# Tuning a minibinder against PdtaR, trial by trial

The target is the putative transcriptional regulatory protein PdtaR from Novipirellula aureliae.

Target sequence: MLPTTCSLRILIADDEQDIREYFERLLPRLGHHLIGQAADGVELLELVERDPPDLIITDVMMPRLDGIQAVEKIAKQYSVPIIMISSLDRPSALPNQFIIDYLVKPFGAAELDAAIKRSASPPHRE

Starting binder sequence: MTQEERDAIVFVELLREFKERVAAGEESFNDISFDVAQKSEERGSEEFAREMRKVLNVAYRAHKAQ

Co-folded model of the target and the binder:
Amino acid sequence: MLPTTCSLRILIADDEQDIREYFERLLPRLGHHLIGQAADGVELLELVERDPPDLIITDVMMPRLDGIQAVEKIAKQYSVPIIMISSLDRPSALPNQFIIDYLVKPFGAAELDAAIKRSASPPHRE
Amino acid sequence: MTQEERDAIVFVELLREFKERVAAGEESFNDISFDVAQKSEERGSEEFAREMRKVLNVAYRAHKAQ
Repeated sequence: MLPTTCSLRILIADDEQDIREYFERLLPRLGHHLIGQAADGVELLELVERDPPDLIITDVMMPRLDGIQAVEKIAKQYSVPIIMISSLDRPSALPNQFIIDYLVKPFGAAELDAAIKRSASPPHRE
Repeated sequence: MTQEERDAIVFVELLREFKERVAAGEESFNDISFDVAQKSEERGSEEFAREMRKVLNVAYRAHKAQ
């Protein structure tokens, strides 16, 4: 019998502290563990190397190293699904195969939860 | 009452709440925006929640441009 529980170890990256605090409150309510948070892409890379997660949720626009550049570097060494978040509209094509979803701010908990579930359950749906 | 009529009532209520909370200045704009997006999912149809998020996104971008 296959387990149905999917508690993920999640890293987040966003340069706004109140957004990071939002995830800190929300992710445990959805049954997941926030194992680290980064304010820019450089910090995100360091956290991934130190403690590789099950899922990355990252903002597109960050100082020093933006989220797309960070994802490109991560994808060279890790097969970790990525959810991008942004105030900008979803692009017509996602730039990296590991980016499995793109959420436009602001979003609700149900929209985030659905995206996280898609990252955790690839082979079959219903 | 039709679903369209219910959604219209929810829209007016949430927009008023959003504006009042922003004007009060006691919460971060991000917190208010995400909370109102959450309420749209709880109180309206799926279609309404998507449309409300578009409206909230316009306000979000305007705020960040300041």

All structures and binding effects here are a prediction model's best guesses, and none was measured.

## Trial 1: Asn30 to His, Ala37 to Leu

When Asn30 to His and Ala37 to Leu were introduced into the starting binder, the predicted complex was weaker. Both sites lay in the binder's second helix, where Asn30 had hydrogen-bonded to the target's Glu16 and Asp18, and Ala37 had rested against its Pro106 and Phe107. The variant could not be placed reliably. Either larger side chain may have crowded a close fit.

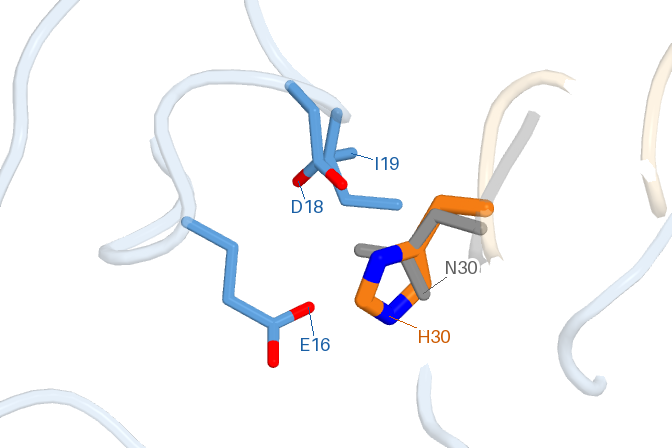
Binder Asn30 to His near target Glu16, Asp18 and Ile19, with the old side chain gray, the new one orange and target residues blue. Throughout, dashed lines are the polar contacts of just the one model drawn; the text follows the consensus of the predictions, so the two can differ.

## Trial 2: Ser28 to Gly, Arg53 to Glu

Judged against the running best, Ser28 to Gly with Arg53 to Glu conferred no real change in predicted binding. The binder's loop lost Ser28's hydrogen bond to target Asp18. In its third helix, Arg53 had touched target Phe107 and formed a salt bridge with Glu111, whereas Glu53 put like charges together. Binder Asp31 also lost its salt bridge to target Arg25. These contacts appeared dispensable, but the starting design was kept.

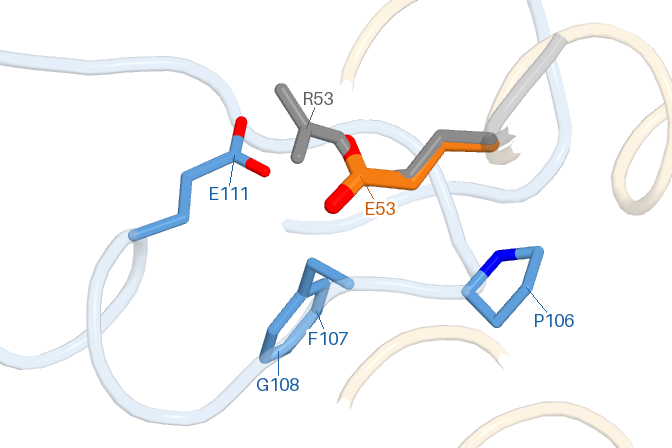
Binder Arg53 to Glu near target Phe107 and Glu111.

## Trial 3: Phe34 to Thr, Ala37 to Arg

In comparison to the running best, the binder carrying Phe34 to Thr and Ala37 to Arg showed a predicted loss of affinity. Phe34, in the second helix, had nestled among the target's Ile19, Tyr22, Lys105, Pro106 and Phe107. No dependable binding position emerged for the variant. Threonine probably underfilled this largely hydrophobic patch, and arginine brought bulk and charge to it, though their effects could not be separated.

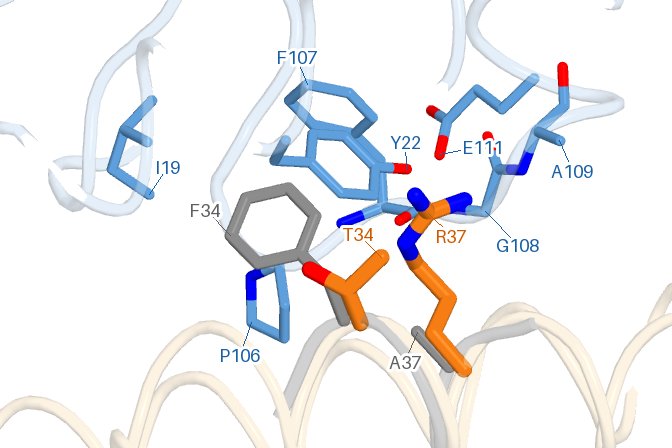
Binder Phe34 to Thr and Ala37 to Arg, overlaid on the earlier pose, near target Tyr22, Pro106 and Phe107.

## Trial 4: Glu41 to Gln

For Glu41 to Gln, the predicted binding verdict was unfavorable. Late in the binder's second helix, Glu41 had hydrogen-bonded to the backbone of target Ala110 and Glu111, despite the latter's matching charge. With glutamine, the pose became uncertain. The start of a helix exposes backbone NH groups and attracts negative charge, so the carboxylate probably capped this target helix better than a neutral amide could.

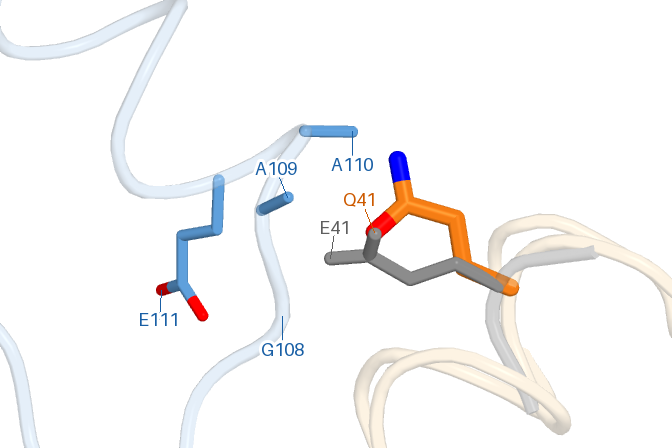
Binder Glu41 to Gln, overlaid on the earlier pose, near target Gly108, Ala109, Ala110 and Glu111.

## Trial 5: Ser28 to Asp, Ala37 to Met

The variant with Ser28 to Asp and Ala37 to Met was expected to bind more weakly than the running best. The model found no convincing arrangement for it. Aspartate may have repelled the target's Asp18, formerly Ser28's partner, while methionine may have been too large beside target Pro106 and Phe107. Each enlargement of binder Ala37 had accompanied a loss, although always with a second mutation.

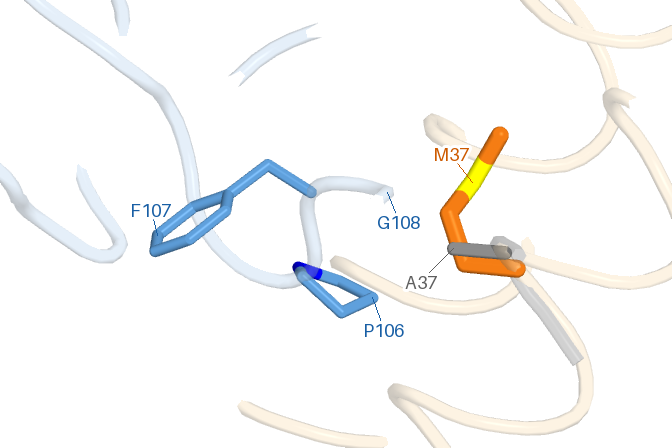
Binder Ala37 to Met near target Pro106, Phe107 and Gly108.

## Trial 6: Lys19 to Arg, Gln38 to Asn

When Lys19 to Arg and Gln38 to Asn were introduced, the modelled complex was tighter, and this variant became the running best. Position 19, in the binder's first helix, made no lasting target contact with either residue. In the second helix, Asn38 kept glutamine's hydrogen bond to the backbone of target Ala109 but no longer lay against that residue. The shorter amide may have fitted more neatly, but the contacts singled out neither mutation.

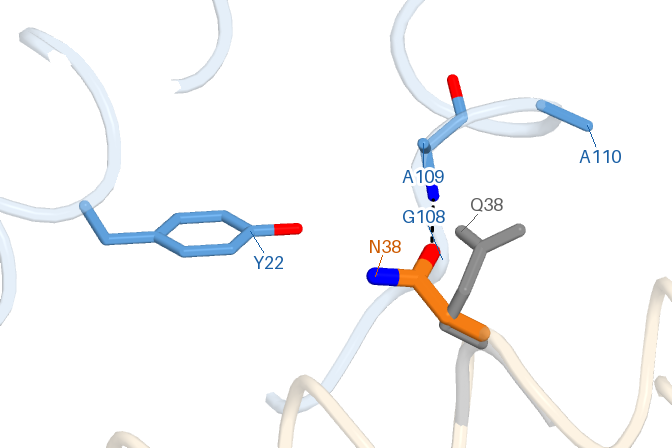
Binder Gln38 to Asn near target Tyr22 and Ala109.

## Trial 7: Asp31 to Gln, Phe34 to Val, Asn57 to Phe

Judged against the running best, Asp31 to Gln, Phe34 to Val and Asn57 to Phe conferred greatly diminished predicted binding. The pose was unreliable. The mutations removed the charge that had paired with target Arg25, the ring beside target Tyr22 and Phe107, and the third-helix amide that had hydrogen-bonded to the backbone of target Ser87 and Lys105. Any of these could have contributed.

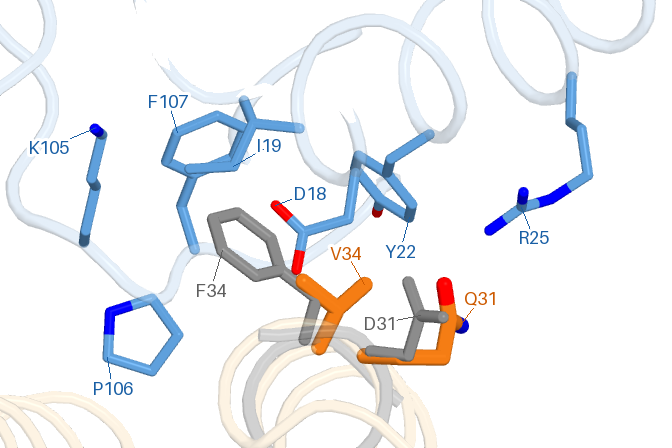
Binder Phe34 to Val and Asp31 to Gln, overlaid on the earlier pose, near target Tyr22, Arg25 and Phe107.

## Trial 8: Lys64 to Arg

In comparison to the running best, the binder carrying Lys64 to Arg lost predicted affinity. Near the end of the third helix, arginine preserved lysine's salt bridge with target Glu16 but also approached target Lys105. Repulsion between those positive groups was a plausible cause: even a swap that conserves charge can move it somewhere less welcome.

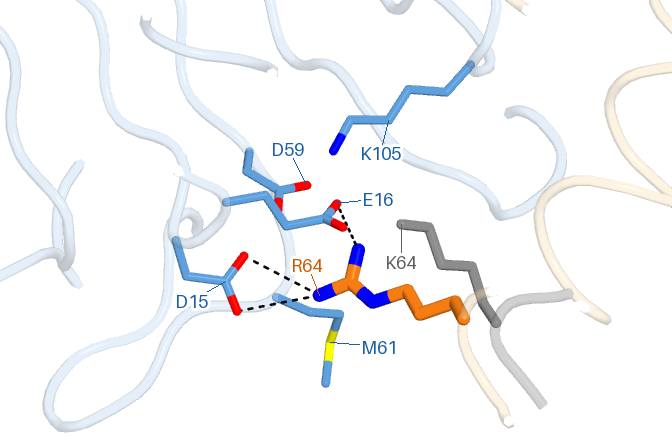
Binder Lys64 to Arg near target Glu16 and Lys105.

## Trial 9: Asn38 to Ile, Arg61 to Tyr

For Asn38 to Ile with Arg61 to Tyr, the computed verdict was strongly unfavorable. Asn38 had hydrogen-bonded to the backbone of target Ala109, and Arg61, in the third helix, had leaned on target Ser87. The variant had no trustworthy pose. Isoleucine's side chain cannot form hydrogen bonds, and tyrosine's rigid ring may have fitted poorly, so both remained suspects.

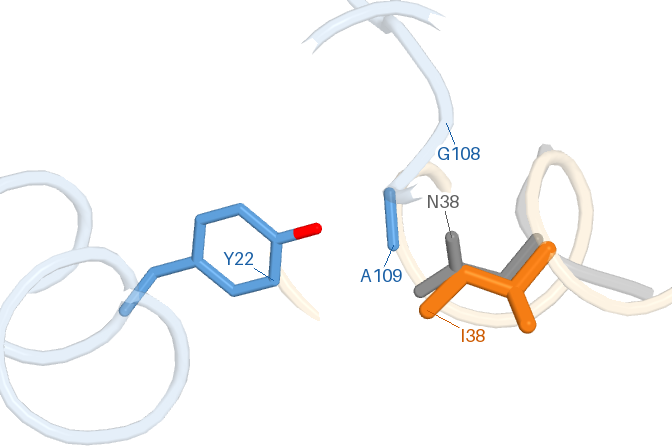
Binder Asn38 to Ile, overlaid on the earlier pose, near target Tyr22, Gly108 and Ala109.

## Trial 10: Asn30 to His, Phe34 to Leu

The variant with Asn30 to His and Phe34 to Leu was expected to bind far more weakly than the running best. Its position on the target was unresolved. Histidine may have disrupted the hydrogen bonds to target Glu16 and Asp18. Leucine stayed hydrophobic but lacked the flat ring that had met target Tyr22, Pro106 and Phe107, so shape may have mattered too.

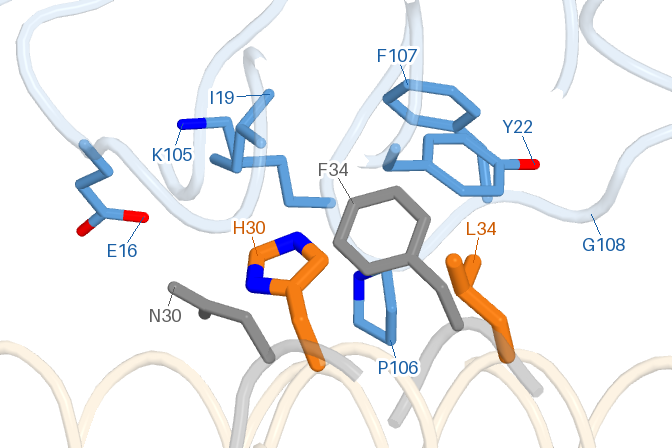
Binder Phe34 to Leu and Asn30 to His near target Glu16, Ile19, Tyr22 and Phe107.

## Trial 11: Asn57 to Gln, Lys64 to Thr

When Asn57 to Gln and Lys64 to Thr were introduced, the predicted complex was about as tight as before, and the running best stayed. Gln57 hydrogen-bonded to the backbone of target Val104 instead of Ser87 and Lys105. Thr64 only grazed target Ser87, and target Glu16 lost both its salt bridge and its hydrogen bond from binder Asn30. The salt bridge seemed expendable, unless the glutamine compensated.

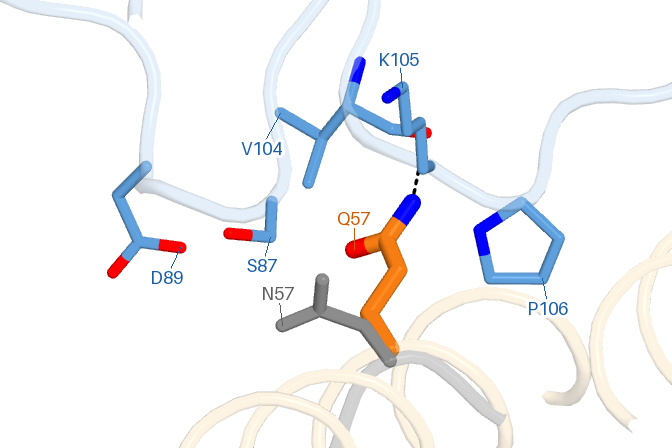
Binder Asn57 to Gln near target Ser87, Val104 and Lys105.

## Trial 12: Glu41 to Arg, Arg53 to Val

Judged against the running best, Glu41 to Arg with Arg53 to Val conferred much poorer predicted binding. No clear pose remained. Valine could not keep Arg53's salt bridge to target Glu111, but losing that bridge had been tolerated in trial 2. The likelier cause was Arg41, whose positive side chain could not replace a carboxylate at the backbone of target Ala109, Ala110 and Glu111.

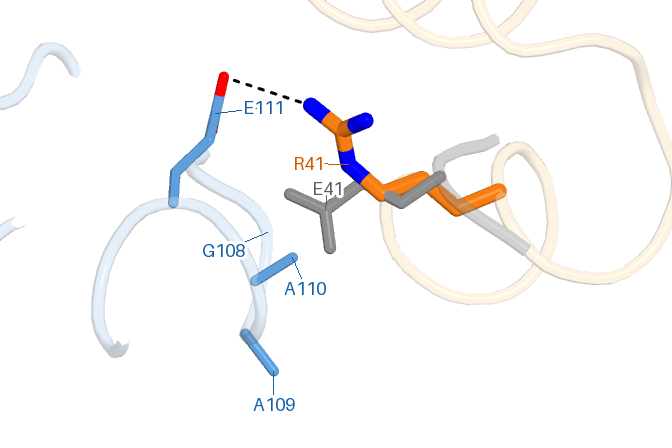
Binder Glu41 to Arg near target Ala109, Ala110 and Glu111.

## Trial 13: Val12 to Glu

In comparison to the running best, the binder carrying Val12 to Glu showed a large predicted gain in affinity and took its place. Neither residue at this first-helix position touched the target steadily, although binder Asn38 gained a hydrogen bond to target Tyr22. Glutamate favors helices more than valine does and may have steadied the binder's fold. The contacts alone did not explain so large a gain.

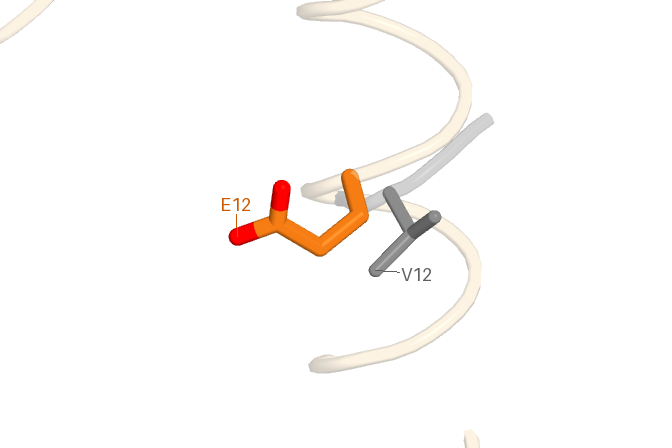
Binder Val12 to Glu, with no target residue close enough to draw.

## Trial 14: Ala8 to Glu, Met52 to Phe

For Ala8 to Glu with Met52 to Phe, the predicted verdict was unfavorable. These positions, in the binder's first and third helices, had no stable target contacts before or after. The interface offered no explanation, leaving an effect on the binder's own structure as a possibility.

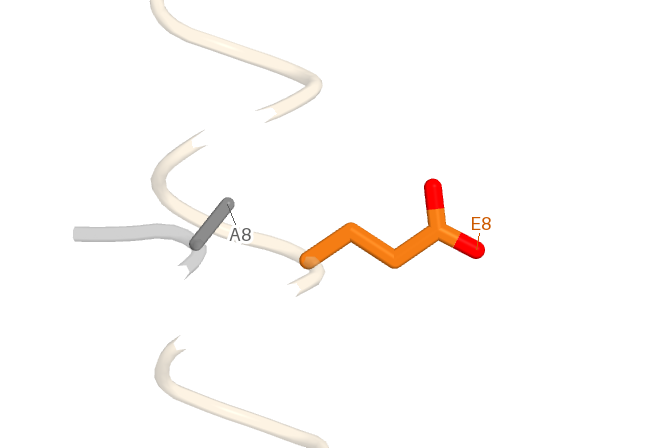
Binder Ala8 to Glu, with no target residue within drawing range.

## Trial 15: Gln3 to Glu, Ala8 to Glu, Val36 to Ile

The variant with Gln3 to Glu, Ala8 to Glu and Val36 to Ile was expected to bind much more weakly than the running best. None of these first- and second-helix sites engaged the target consistently. Binder Arg61 even gained a salt bridge with target Asp89, showing that an extra contact need not mean a better design.

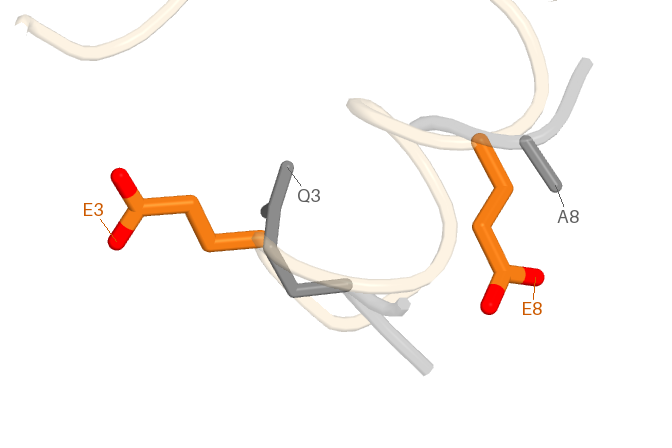
Binder Gln3 to Glu and Ala8 to Glu, with no target residue near enough to show.

## Trial 16: Ala8 to Glu, Val36 to Ile

When only Ala8 to Glu and Val36 to Ile were introduced, the modelled complex was again far weaker. The previous loss therefore had not required Gln3 to Glu. Neither site held a target contact, and binder Ala37's added contact with target Phe107 did not account for the decline. Glu8 was common to this trial and the preceding two, making it a suspect.

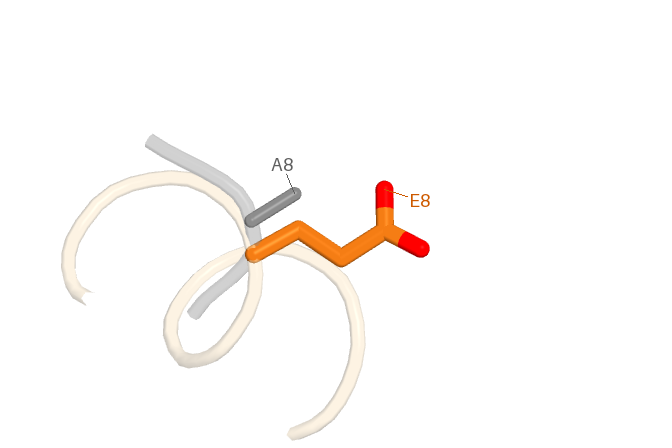
Binder Ala8 to Glu, with no target residue close enough to appear.

## Trial 17: Phe34 to Met, Tyr60 to Arg

Judged against the running best, Phe34 to Met with Tyr60 to Arg conferred sharply diminished predicted binding. Met34 still touched target Tyr22, Pro106 and Phe107 but lost Lys105. In the third helix, Tyr60 had covered target Ser87, Lys105 and Pro106. Arg60 formed a salt bridge with Glu16 and a hydrogen bond to Ser87, but left Pro106 and set its charge beside Lys105. The new polar contacts apparently could not offset the lost aromatic packing and possible repulsion.

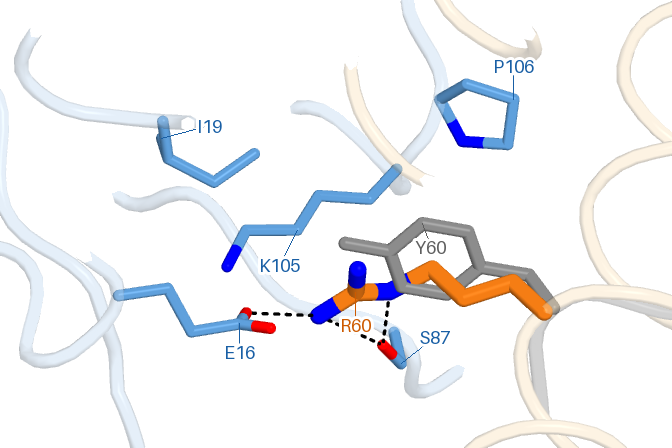
Binder Tyr60 to Arg near target Glu16, Ser87, Lys105 and Pro106.

## Trial 18: Ile32 to Val, Val36 to Ile, Met52 to Phe

In comparison to the running best, the binder carrying Ile32 to Val, Val36 to Ile and Met52 to Phe gained predicted affinity, and all three mutations were carried forward. None made steady target contact. They may have repacked the binder's second and third helices, and binder Asp31 no longer sat near the like-charged target Asp18. Ile36 and Phe52 had previously appeared only alongside Glu8, which strengthened the case against that glutamate, although Val32 could also have changed their effects.

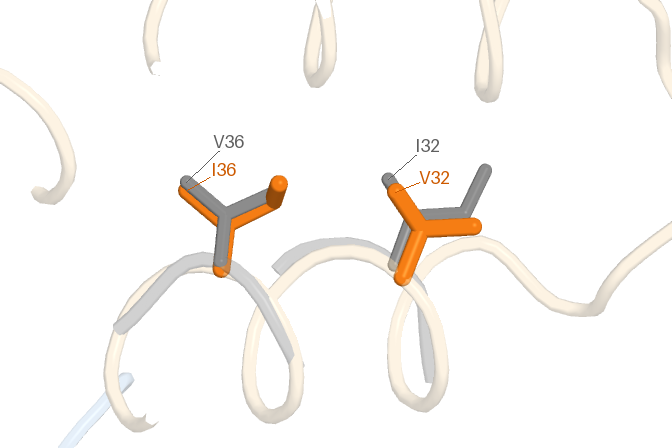
Binder Ile32 to Val and Val36 to Ile, with no target residue within drawing range.

## Trial 19: Asn38 to Trp, Arg61 to Leu

For Asn38 to Trp with Arg61 to Leu, the computed verdict was unfavorable. Trp38 rested against target Ala109 but lacked asparagine's hydrogen bonds to that residue's backbone and to target Tyr22. Leu61 kept arginine's contact with target Ser87. The lost hydrogen bonds were the more visible explanation, though neither mutation was tested alone.

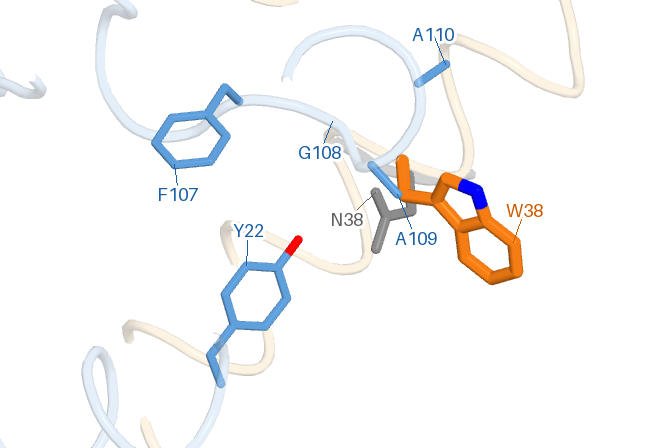
Binder Asn38 to Trp near target Tyr22 and Ala109.

## What this target wants from a binder

The best design came from trial 18 and carried Val12 to Glu, Lys19 to Arg, Ile32 to Val, Val36 to Ile, Gln38 to Asn and Met52 to Phe. It was predicted to bind far better than the starting binder, with a confidently modelled interface.

Final binder sequence: MTQEERDAIVFEELLREFRERVAAGEESFNDVSFDIANKSEERGSEEFAREFRKVLNVAYRAHKAQ

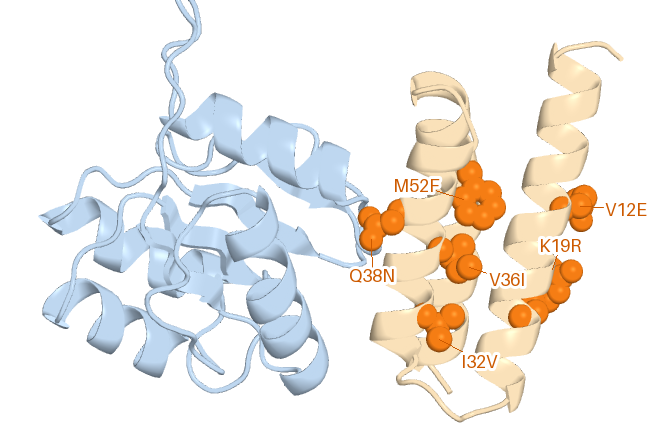
The whole final complex, with the target pale blue, the binder pale orange and side chains that differ from the start as orange spheres.

The predictions favored a hydrophobic center around the target's Pro106 and Phe107, built from the binder's aromatic Phe34 and Tyr60, small Ala37 and neighboring Leu56. Around it, they favored binder Glu41 capping the helix that begins at target Ala109, and short amides: Asn30 at target Glu16 and Asp18, Asn38 at target Tyr22 and Ala109, and Asn57 at the target backbone, where glutamine also seemed acceptable. Binder positions 28 and 53 appeared more forgiving.

They disfavored removing the negative charge at binder position 41 and placing arginine near target Lys105. On the evidence of combined mutations, they also disfavored enlarging Ala37, replacing the aromatic rings, making position 38 hydrophobic and putting glutamate at position 8. Five of the six retained mutations made no steady target contact, including Val12 to Glu, which gave the largest predicted gain. The predictions thus favored preserving the central contacts while refining the helices behind them.